User: The target is Importin-4 from Clupeocephala, possibly a single domain of it: MTEELELILSQLTQPDNAVIQQATVQLKQAFKDPAIIPALCAVMSGSQNPQIRQSAAVMLRLRVKKHWKKINPNDRESLKTVVLQAFMQETEHTVQHSLSQLCAMMVKHETPDRWPDLLQLLNQATKSSNPHDRQVGLCC

The starting nanobody, with both chains numbered sequentially: QVQLQESGGGLVQAGGSLRLSCAASGNIDGIMRSGWYRQAPGKEREFVAGIVYDRIKYADSVKGRFTISRDNAKNTVYLQMNSLKPEDTAVYYCAAYDLADIELYWGQGTQVTVSS

Computed backbone of the complex, before any changes:
């Protein structure tokens, strides 16, 4: 799933109508499988292409916004871990922005006591001398 | 969902220039994957130019004459059309791809007419 998803998303970065249309059909079919959530997480954190990492973050944000309760509980917990790890290691500004929007959307659905890693990260980030760490704290 | 509004069409003499604009609203990420298409009377809609992030592509028939560009601050895509020919006469459509909806959205179109 993950390698196929990365290929599909790569095809969507091509300004070619036929390529985009075929990739769109494949992407819609892939979104019918619940395995899409862990696959998007893997792409968001692991793709070498920042445009593909950003695309995964945008699509996950929509799933969180519209379908949070339908996401498997194990996948929701994994998403909490992956989004924080990805945000802390991300260097591309457009990806950082999309990750912060995803994180903010998840906060709307989750009480602070159910996301202790976020609370710990926010506490550490507000005390850090590293500008990136402080930016993470402000976005949440 | 992305909403697109084209402007800048009109009547121009051969050799003239026009600049088309496409303003996007709604989900603004859609402008990153956008382009221009055209449909002449009795013909199928054809690709003219596309811009996806930093990648640009032109149809062979417009290379060197047309330039696509994007203004992220204004959420707008432009098509600068120079050295216009009568065969460029068509309705020009803006299109944008919205990853959130996994859909290609179209504007209403703007008429470009190039007279001899």
């Amino acid at each position: 799933m993950t390698e196929e998803l990365e290929l599909i998303l790569s095809q969507l970065t091509q300004p070619d109508n036929a390529v985009i249309q075929q990739a769109t059909v494949q992407l819609k079919q892939a979104f019918k499988d619940p395995a899409i959530i862990p696959a998007l997480c893997a792409v968001m954190s692991g793709s070498q292409n920042p445009q593909i990492r950003q695309s995964a973050a945008v699509m996950l944000r929509l799933r969180v916004k519209k379908h949070w309760k339908k996401i498997n509980p194990n996948d929701r917990e994994s998403l909490k871990t992956v989004v924080l790890q990805a945000f802390m290691q991300e260097t591309e500004h457009t990806v950082q922005h999309s990750l912060s929007q995803l994180c903010a959307m998840m906060v709307k659905h989750e009480t602070p006591d159910r996301w202790p890693d976020l609370l710990q990260l926010l506490n550490q980030a507000t005390k850090s001398s590293n500008p990136h760490d402080r930016q993470v704290g402000l976005c949440c | 969902q992305v909403q697109l509004q084209e402007s800048g069409g009109g009547l121009v003499q051969a050799g003239g220039s026009l600049r088309l604009s496409c303003a996007a609203s709604g989900n603004i990420d859609g402008i990153m994957r956008s382009g221009w298409y055209r449909q002449a009377p009795g013909k199928e809609r054809e690709f003219v130019a596309g811009i996806v992030y930093d990648r640009i592509k032109y149809a062979d028939s417009v290379k060197g004459r047309f330039t696509i560009s994007r203004d992220n601050a204004k959420n707008t895509v432009y098509l600068q059309m120079n050295s216009l020919k009568p065969e460029d006469t068509a309705v020009y459509y803006c299109a944008a791809y919205d990853l959130a909806d996994i859909e290609l959205y179209w504007g209403q179109g703007t008429q470009v007419t190039v007279s001899s």

Advisor: Every structure and binding outcome here comes from computation rather than experiment.

User: The first round changes the binder's isoleucine 102 to arginine. Ile102, in CDR3, rests against the target's Leu27, Lys28 and Phe31. Is this predicted to improve or spoil binding?

Advisor: It is predicted to spoil it, so the starting design stays. The variant has no reliable placement on the target. Leu27 and Phe31 are hydrophobic and Lys28 is positive, so a cationic side chain probably suits none of them.

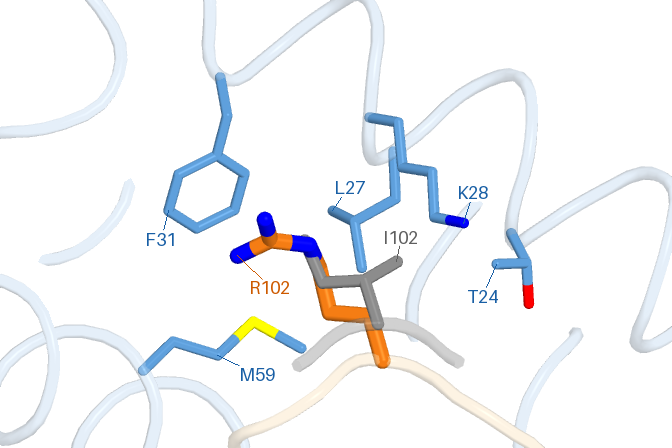
Isoleucine 102 to arginine near the target's Leu27, Lys28 and Phe31, with the old side chain gray, the new one orange and target residues blue. These views use one predicted model apiece and draw its polar contacts as dashes; the discussion ignores those that don't recur across predictions.

User: Next is leucine 99 to histidine. This CDR3 leucine lies against the target's Ser55 and Met59. Is predicted binding stronger or weaker?

Advisor: Weaker, and the substitution is dropped. The modelled arrangement is too uncertain to give contacts, but a flat, polar ring likely replaces leucine poorly beside a methionine.

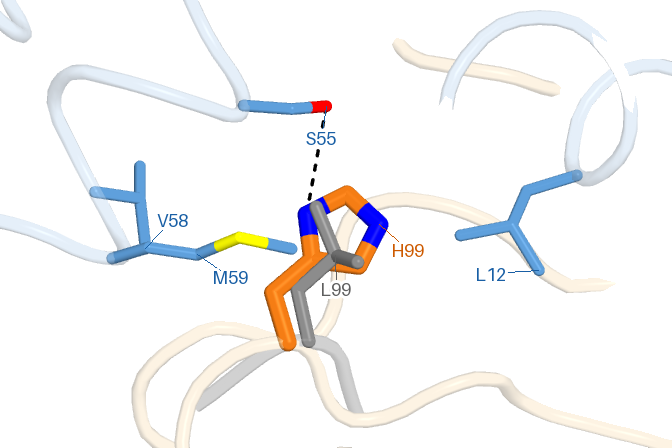
Leucine 99 to histidine, with the target's Ser55, Val58 and Met59.

User: Is leucine 99 to lysine, at that same contact with Ser55 and Met59, expected to increase affinity?

Advisor: No, a large decrease is expected, and leucine stays. No convincing complex emerges. Lysine's charge would probably have to shed water at this largely nonpolar spot, with little in return.

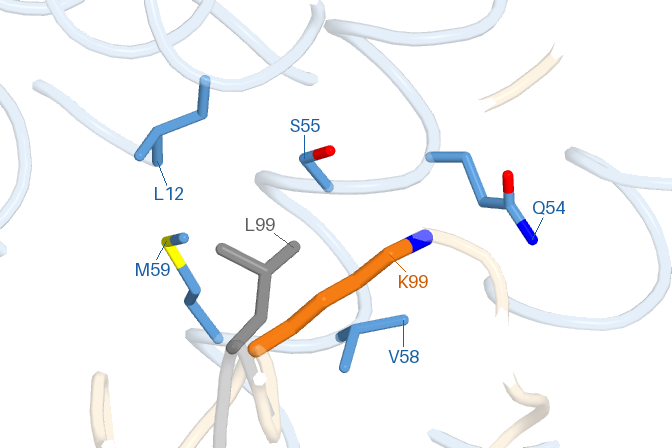
Leucine 99 to lysine, with the target's Leu12, Ser55 and Met59.

User: What is the predicted net effect of leucine 99 to arginine, again starting from leucine against Ser55 and Met59?

Advisor: A large net loss, so it is discarded. Here too the binder's position is unresolved. Both charged replacements fare worse than histidine, suggesting that charge is especially costly here.

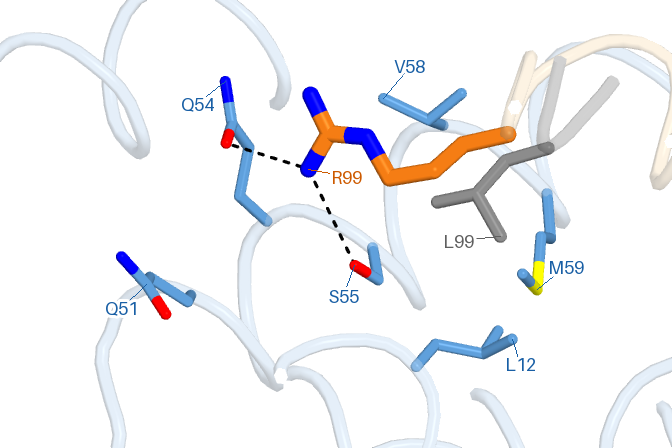
Leucine 99 to arginine, with the target's Gln54, Ser55 and Met59.

User: In CDR2, the binder's Asp54 only grazes the target's Gln51. Is aspartate 54 to asparagine predicted to be harmful or helpful?

Advisor: Neither; it is roughly neutral and is not kept. Asn54 grazes Gln51 just as lightly. With so little contact, the charge apparently matters little.

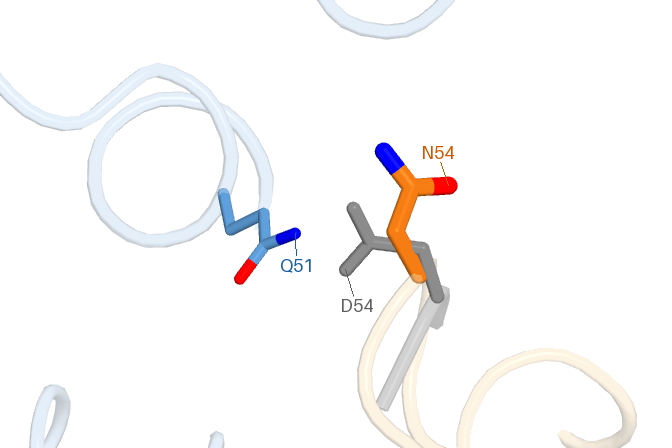
Aspartate 54 to asparagine, beside the target's Gln51.

User: Leu104, in CDR3, has no lasting contact with the target. Is leucine 104 to histidine bad news for predicted binding?

Advisor: No, it's neutral news, and the starting design remains the best design so far. His104 brushes the target's Asn17 and Ile20. The binder's Arg33 gains a hydrogen bond to the backbone of the target's Leu12, while its Arg55 trades a bond to the Thr13 backbone for packing on that residue. These small changes seem to cancel out.

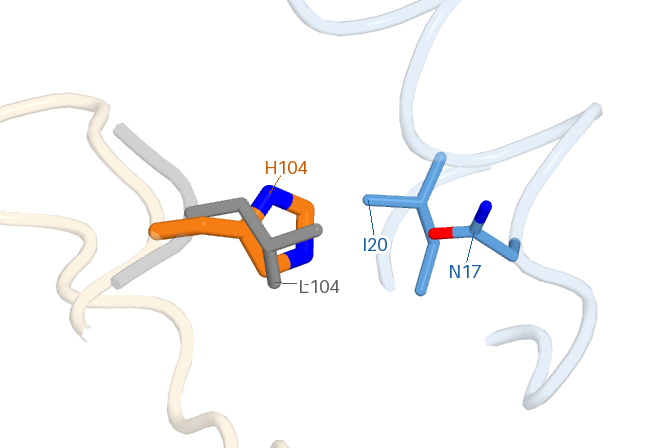
Leucine 104 to histidine, with the target's Asn17 and Ile20.

User: Tyr97, in CDR3, sits against the target's Leu12, Ile20 and Thr24, and hydrogen-bonds to Thr24. Does tyrosine 97 to isoleucine tend to improve or spoil modelled binding?

Advisor: It tends to spoil it, so tyrosine stays. The variant finds no dependable binding position. Isoleucine is hydrophobic, but it lacks both the ring's reach and the hydroxyl, and either could matter.

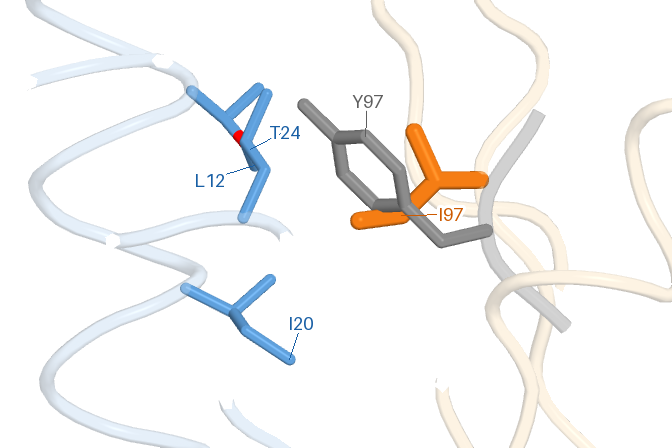
Tyrosine 97 to isoleucine, with the target's Leu12, Ile20 and Thr24.

User: Back to Ile102 and its contact with the target's Leu27, Lys28 and Phe31. Does isoleucine 102 to tyrosine give stronger or weaker computed binding?

Advisor: Weaker, and it is set aside. The predicted complex is uncertain. An aromatic ring might seem a natural partner for Phe31, but tyrosine may be too bulky, or its tip too polar, for this patch.

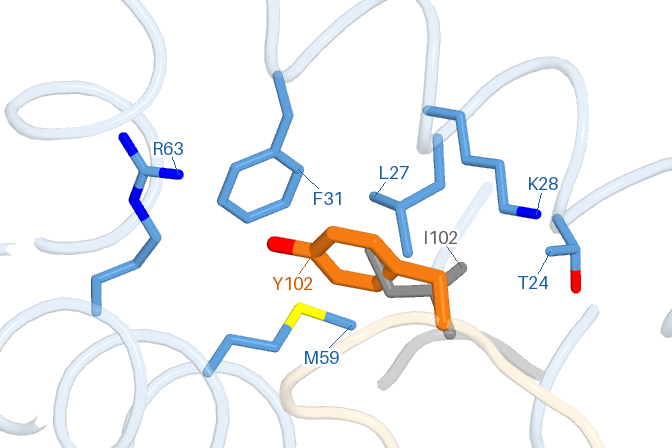
Isoleucine 102 to tyrosine, with the target's Leu27, Lys28 and Phe31.

User: Is isoleucine 102 to aspartate, facing those same target residues, expected to raise affinity?

Advisor: No, a large drop is expected, so isoleucine remains. The binder has no well-defined placement. Any attraction to Lys28 is probably outweighed by putting a short, charged group against Leu27 and Phe31.

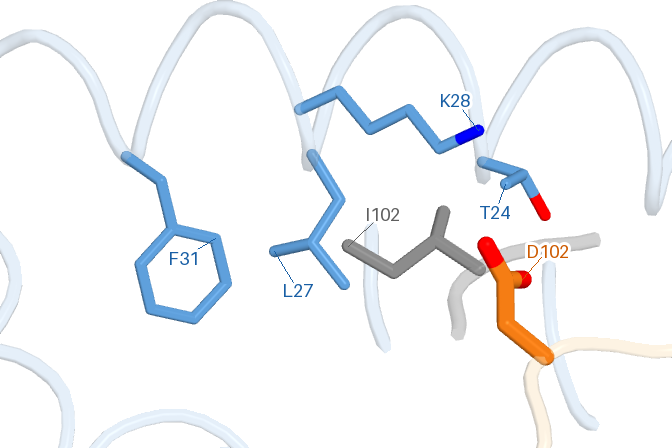
Isoleucine 102 to aspartate, with the target's Thr24, Leu27, Lys28 and Phe31.

User: What is the predicted net effect of tyrosine 97 to phenylalanine? The tyrosine contacts the target's Leu12 and Ile20 and hydrogen-bonds to Thr24.

Advisor: A net loss, and it is not adopted. No trustworthy structure results. Since only the hydroxyl is removed, the bond to Thr24 likely matters, which would fit the isoleucine result too.

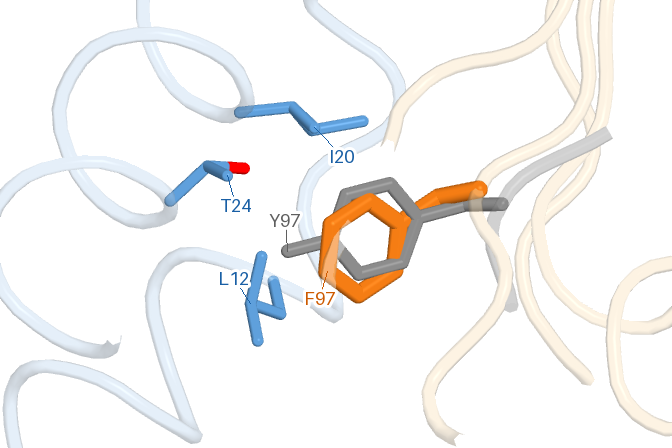
Tyrosine 97 to phenylalanine, with the target's Leu12, Ile20 and Thr24.

User: Val52, in CDR2, touches the target's Thr13 and Pro15. Is valine 52 to isoleucine predicted to harm or help the complex?

Advisor: It helps greatly in the prediction, and this becomes the best design so far. The binder shifts: Ile52 still meets Thr13, and its backbone hydrogen-bonds to the target's Gln51. The binder's Phe47 now covers Pro15, its Arg55 meets Gln51, and its Tyr53 moves its packing from Gln51 to Gln54. Framework residue Tyr37 loses its hold on the target's Asn17. The extra carbon may favor a better seating of the whole binder.

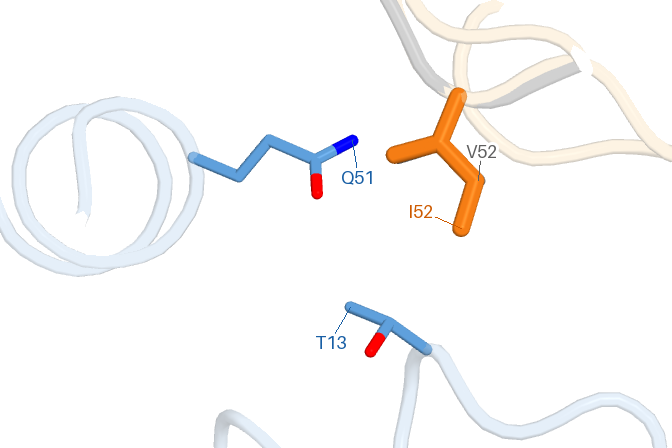
Valine 52 to isoleucine beside the target's Thr13 and Gln51, with the old binder overlaid on the new pose.

User: With Ile52 in place, Ile102 still lies against the target's Leu27, Lys28 and Phe31. Is isoleucine 102 to glutamine bad news for predicted binding?

Advisor: Yes, predicted binding suffers badly, and the substitution is dropped. The variant's placement is unreliable. Glutamine is uncharged, so polarity alone may be enough to disrupt this hydrophobic contact.

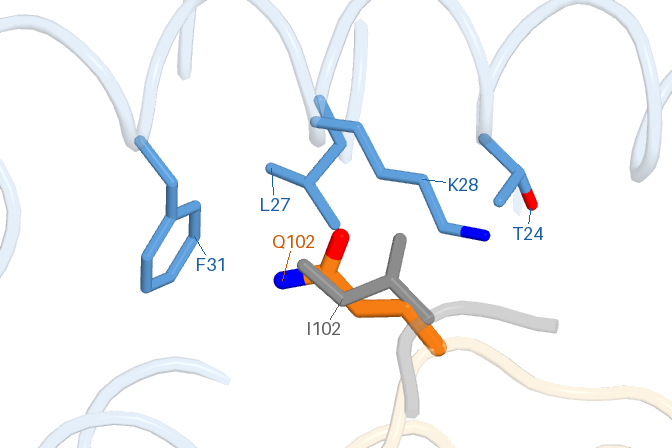
Isoleucine 102 to glutamine, with the target's Leu27, Lys28 and Phe31.

User: Ala100, in CDR3, touches the target's Leu62. Is alanine 100 to arginine predicted to improve or spoil binding?

Advisor: It is predicted to improve it, and Arg100 joins Ile52 in the best design so far. The arginine lies near the target's Lys65 and Lys66, where like charges should repel, so its own contacts don't explain the gain. The binder's Tyr53 newly presses against the target's Ser55 and hydrogen-bonds to it, which may contribute.

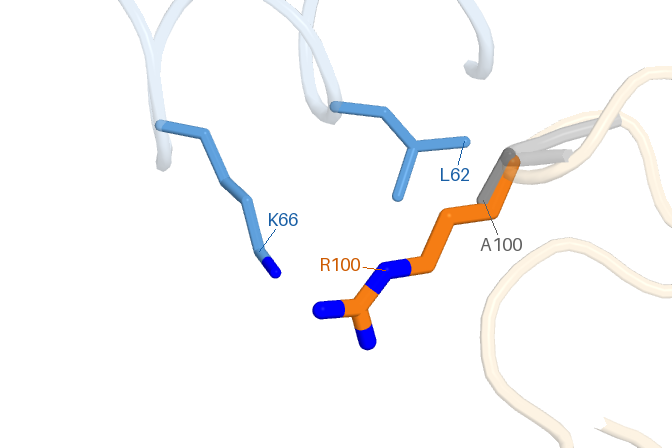
Alanine 100 to arginine, with the target's Leu62 and Lys66.

User: Asp101, in CDR3, now makes only glancing contact with the target's Lys28. For aspartate 101 to asparagine, is predicted binding stronger or weaker?

Advisor: Much weaker, so aspartate stays. Asn101 skims Lys28 and Leu62, and the binder shifts. Its Asp29 loses a salt bridge to the target's Lys65, its Met32 leaves Leu12, and its Arg33 swaps a hydrogen bond with the Gln14 backbone for one with Ser55. New contacts from Ile52 to the target's Pro15 and from Tyr53 to Gln54 apparently don't compensate. Aspartate may steady the loop or offset nearby positive charge.

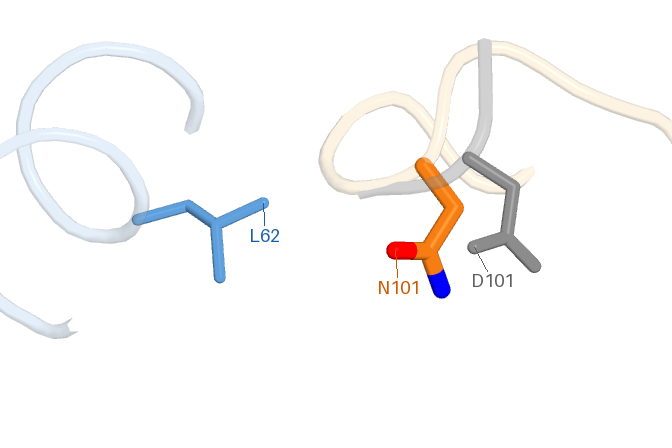
Aspartate 101 to asparagine, near the target's Leu62.

User: Leu99 now nestles against the target's Val58 as well as Ser55 and Met59. On this design, is leucine 99 to lysine expected to increase affinity?

Advisor: No, a large decrease is again expected, and it is discarded. No credible complex forms in the prediction. The site is still mostly hydrophobic, so the charge is probably as unwelcome as before.

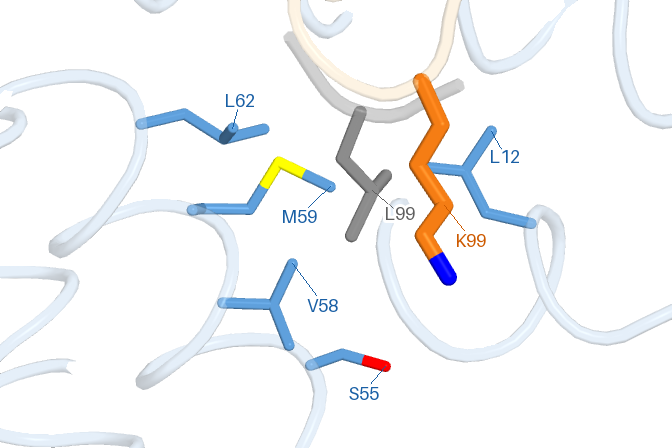
Leucine 99 to lysine, with the target's Ser55, Val58, Met59 and Leu62.

User: What is the predicted net effect of leucine 99 to isoleucine, at that same contact with Ser55, Val58 and Met59?

Advisor: A large net loss, so leucine is retained. Ile99 keeps Val58 and Met59 but loses Ser55. Although the binder's Arg100 gains contact with Val58, its Asp29 loses the Lys65 salt bridge, its Ile52 loses the backbone bond to Gln51, and its Tyr53 stops packing against Ser55. Isoleucine branches closer to the backbone, so shape seems to matter as well as hydrophobicity.

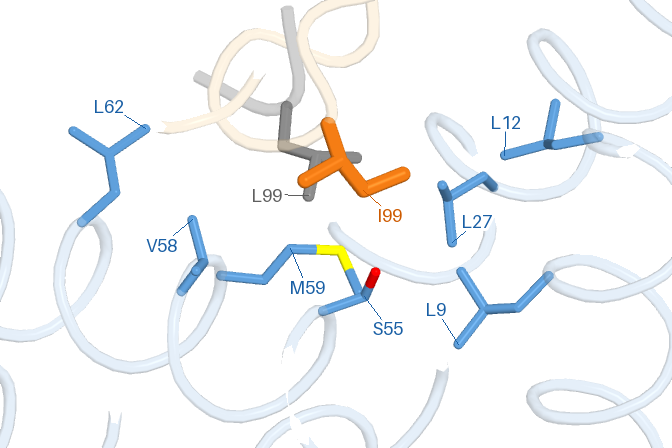
Leucine 99 to isoleucine, with the target's Ser55, Val58 and Met59.

User: Is aspartate 101 to glutamate predicted to be harmful or helpful? The aspartate just brushes the target's Lys28.

Advisor: Very harmful in the prediction, and it is not kept. The binder's placement becomes uncertain. Glutamate preserves the charge and asparagine the size, yet both lose heavily, so the position may need both properties. Its slight target contact doesn't explain that sensitivity.

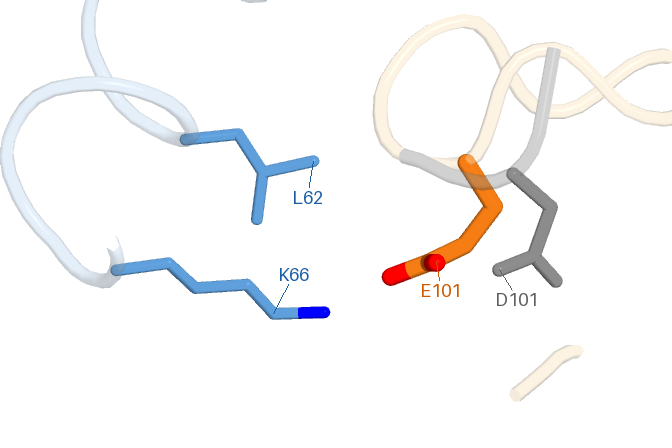
Aspartate 101 to glutamate, with the target's Leu62 and Lys66.

User: Gly30, in CDR1, lightly touches the target's Val58, Arg61 and Leu62. Is glycine 30 to histidine bad news for predicted binding?

Advisor: No, good news: predicted binding rises, and this becomes the best design so far. His30 settles against Leu62, probably covering hydrophobic surface that glycine cannot. The gain comes even though the binder's Asp29 loses its salt bridges to the target's Arg61 and Lys65, and its Arg55 leaves Gln51.

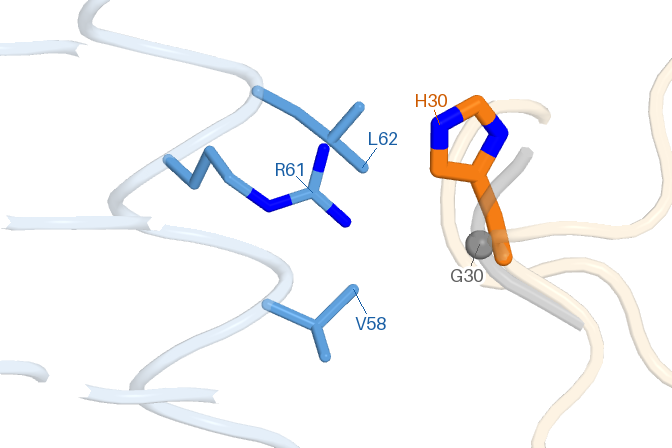
Glycine 30 to histidine, with the target's Val58, Arg61 and Leu62.

User: Which design comes out best overall?

Advisor: The one combining valine 52 to isoleucine, alanine 100 to arginine and glycine 30 to histidine. It has a confidently modelled interface and is predicted to bind far better than the start.

Its sequence is: QVQLQESGGGLVQAGGSLRLSCAASGNIDHIMRSGWYRQAPGKEREFVAGIIYDRIKYADSVKGRFTISRDNAKNTVYLQMNSLKPEDTAVYYCAAYDLRDIELYWGQGTQVTVSS

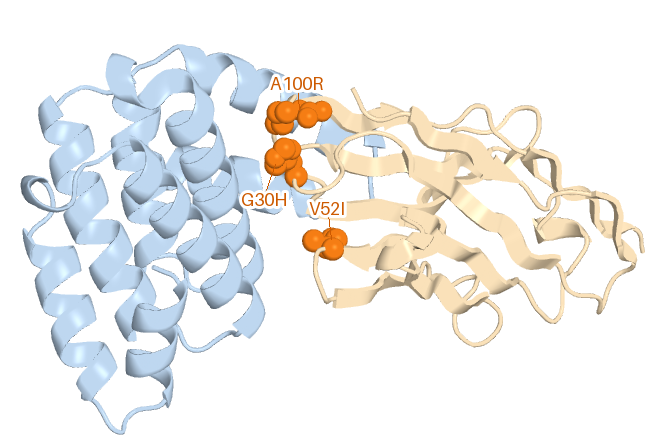
The final complex, with the target pale blue, the binder pale orange and the side chains that differ from the start as orange spheres.

User: What does this target want from a binder?

Advisor: The predictions favor closely fitted CDR3 side chains against the target's helices. That means tyrosine at binder position 97, covering Leu12 and Ile20 and hydrogen-bonding to Thr24; leucine at 99, against Ser55, Val58 and Met59; and isoleucine at 102, against Leu27, Lys28 and Phe31. They also favor aspartate at 101, despite its slight contact.

Around that core, they favor isoleucine at 52, against the target's Thr13 and Gln51, and histidine at 30 and arginine at 100, both of which end up on Leu62. The binder's Tyr53 hydrogen-bonds to Ser55, Arg33 to the target backbone, and Glu103 pairs with Lys28, though none of these is tested by substitution. Positions 54 and 104 each tolerate the one change tried.

The predictions argue against charged or polar replacements at 99 and 102, and against assuming that a similar residue will do: phenylalanine at 97, isoleucine at 99 and glutamate at 101 all weaken predicted binding.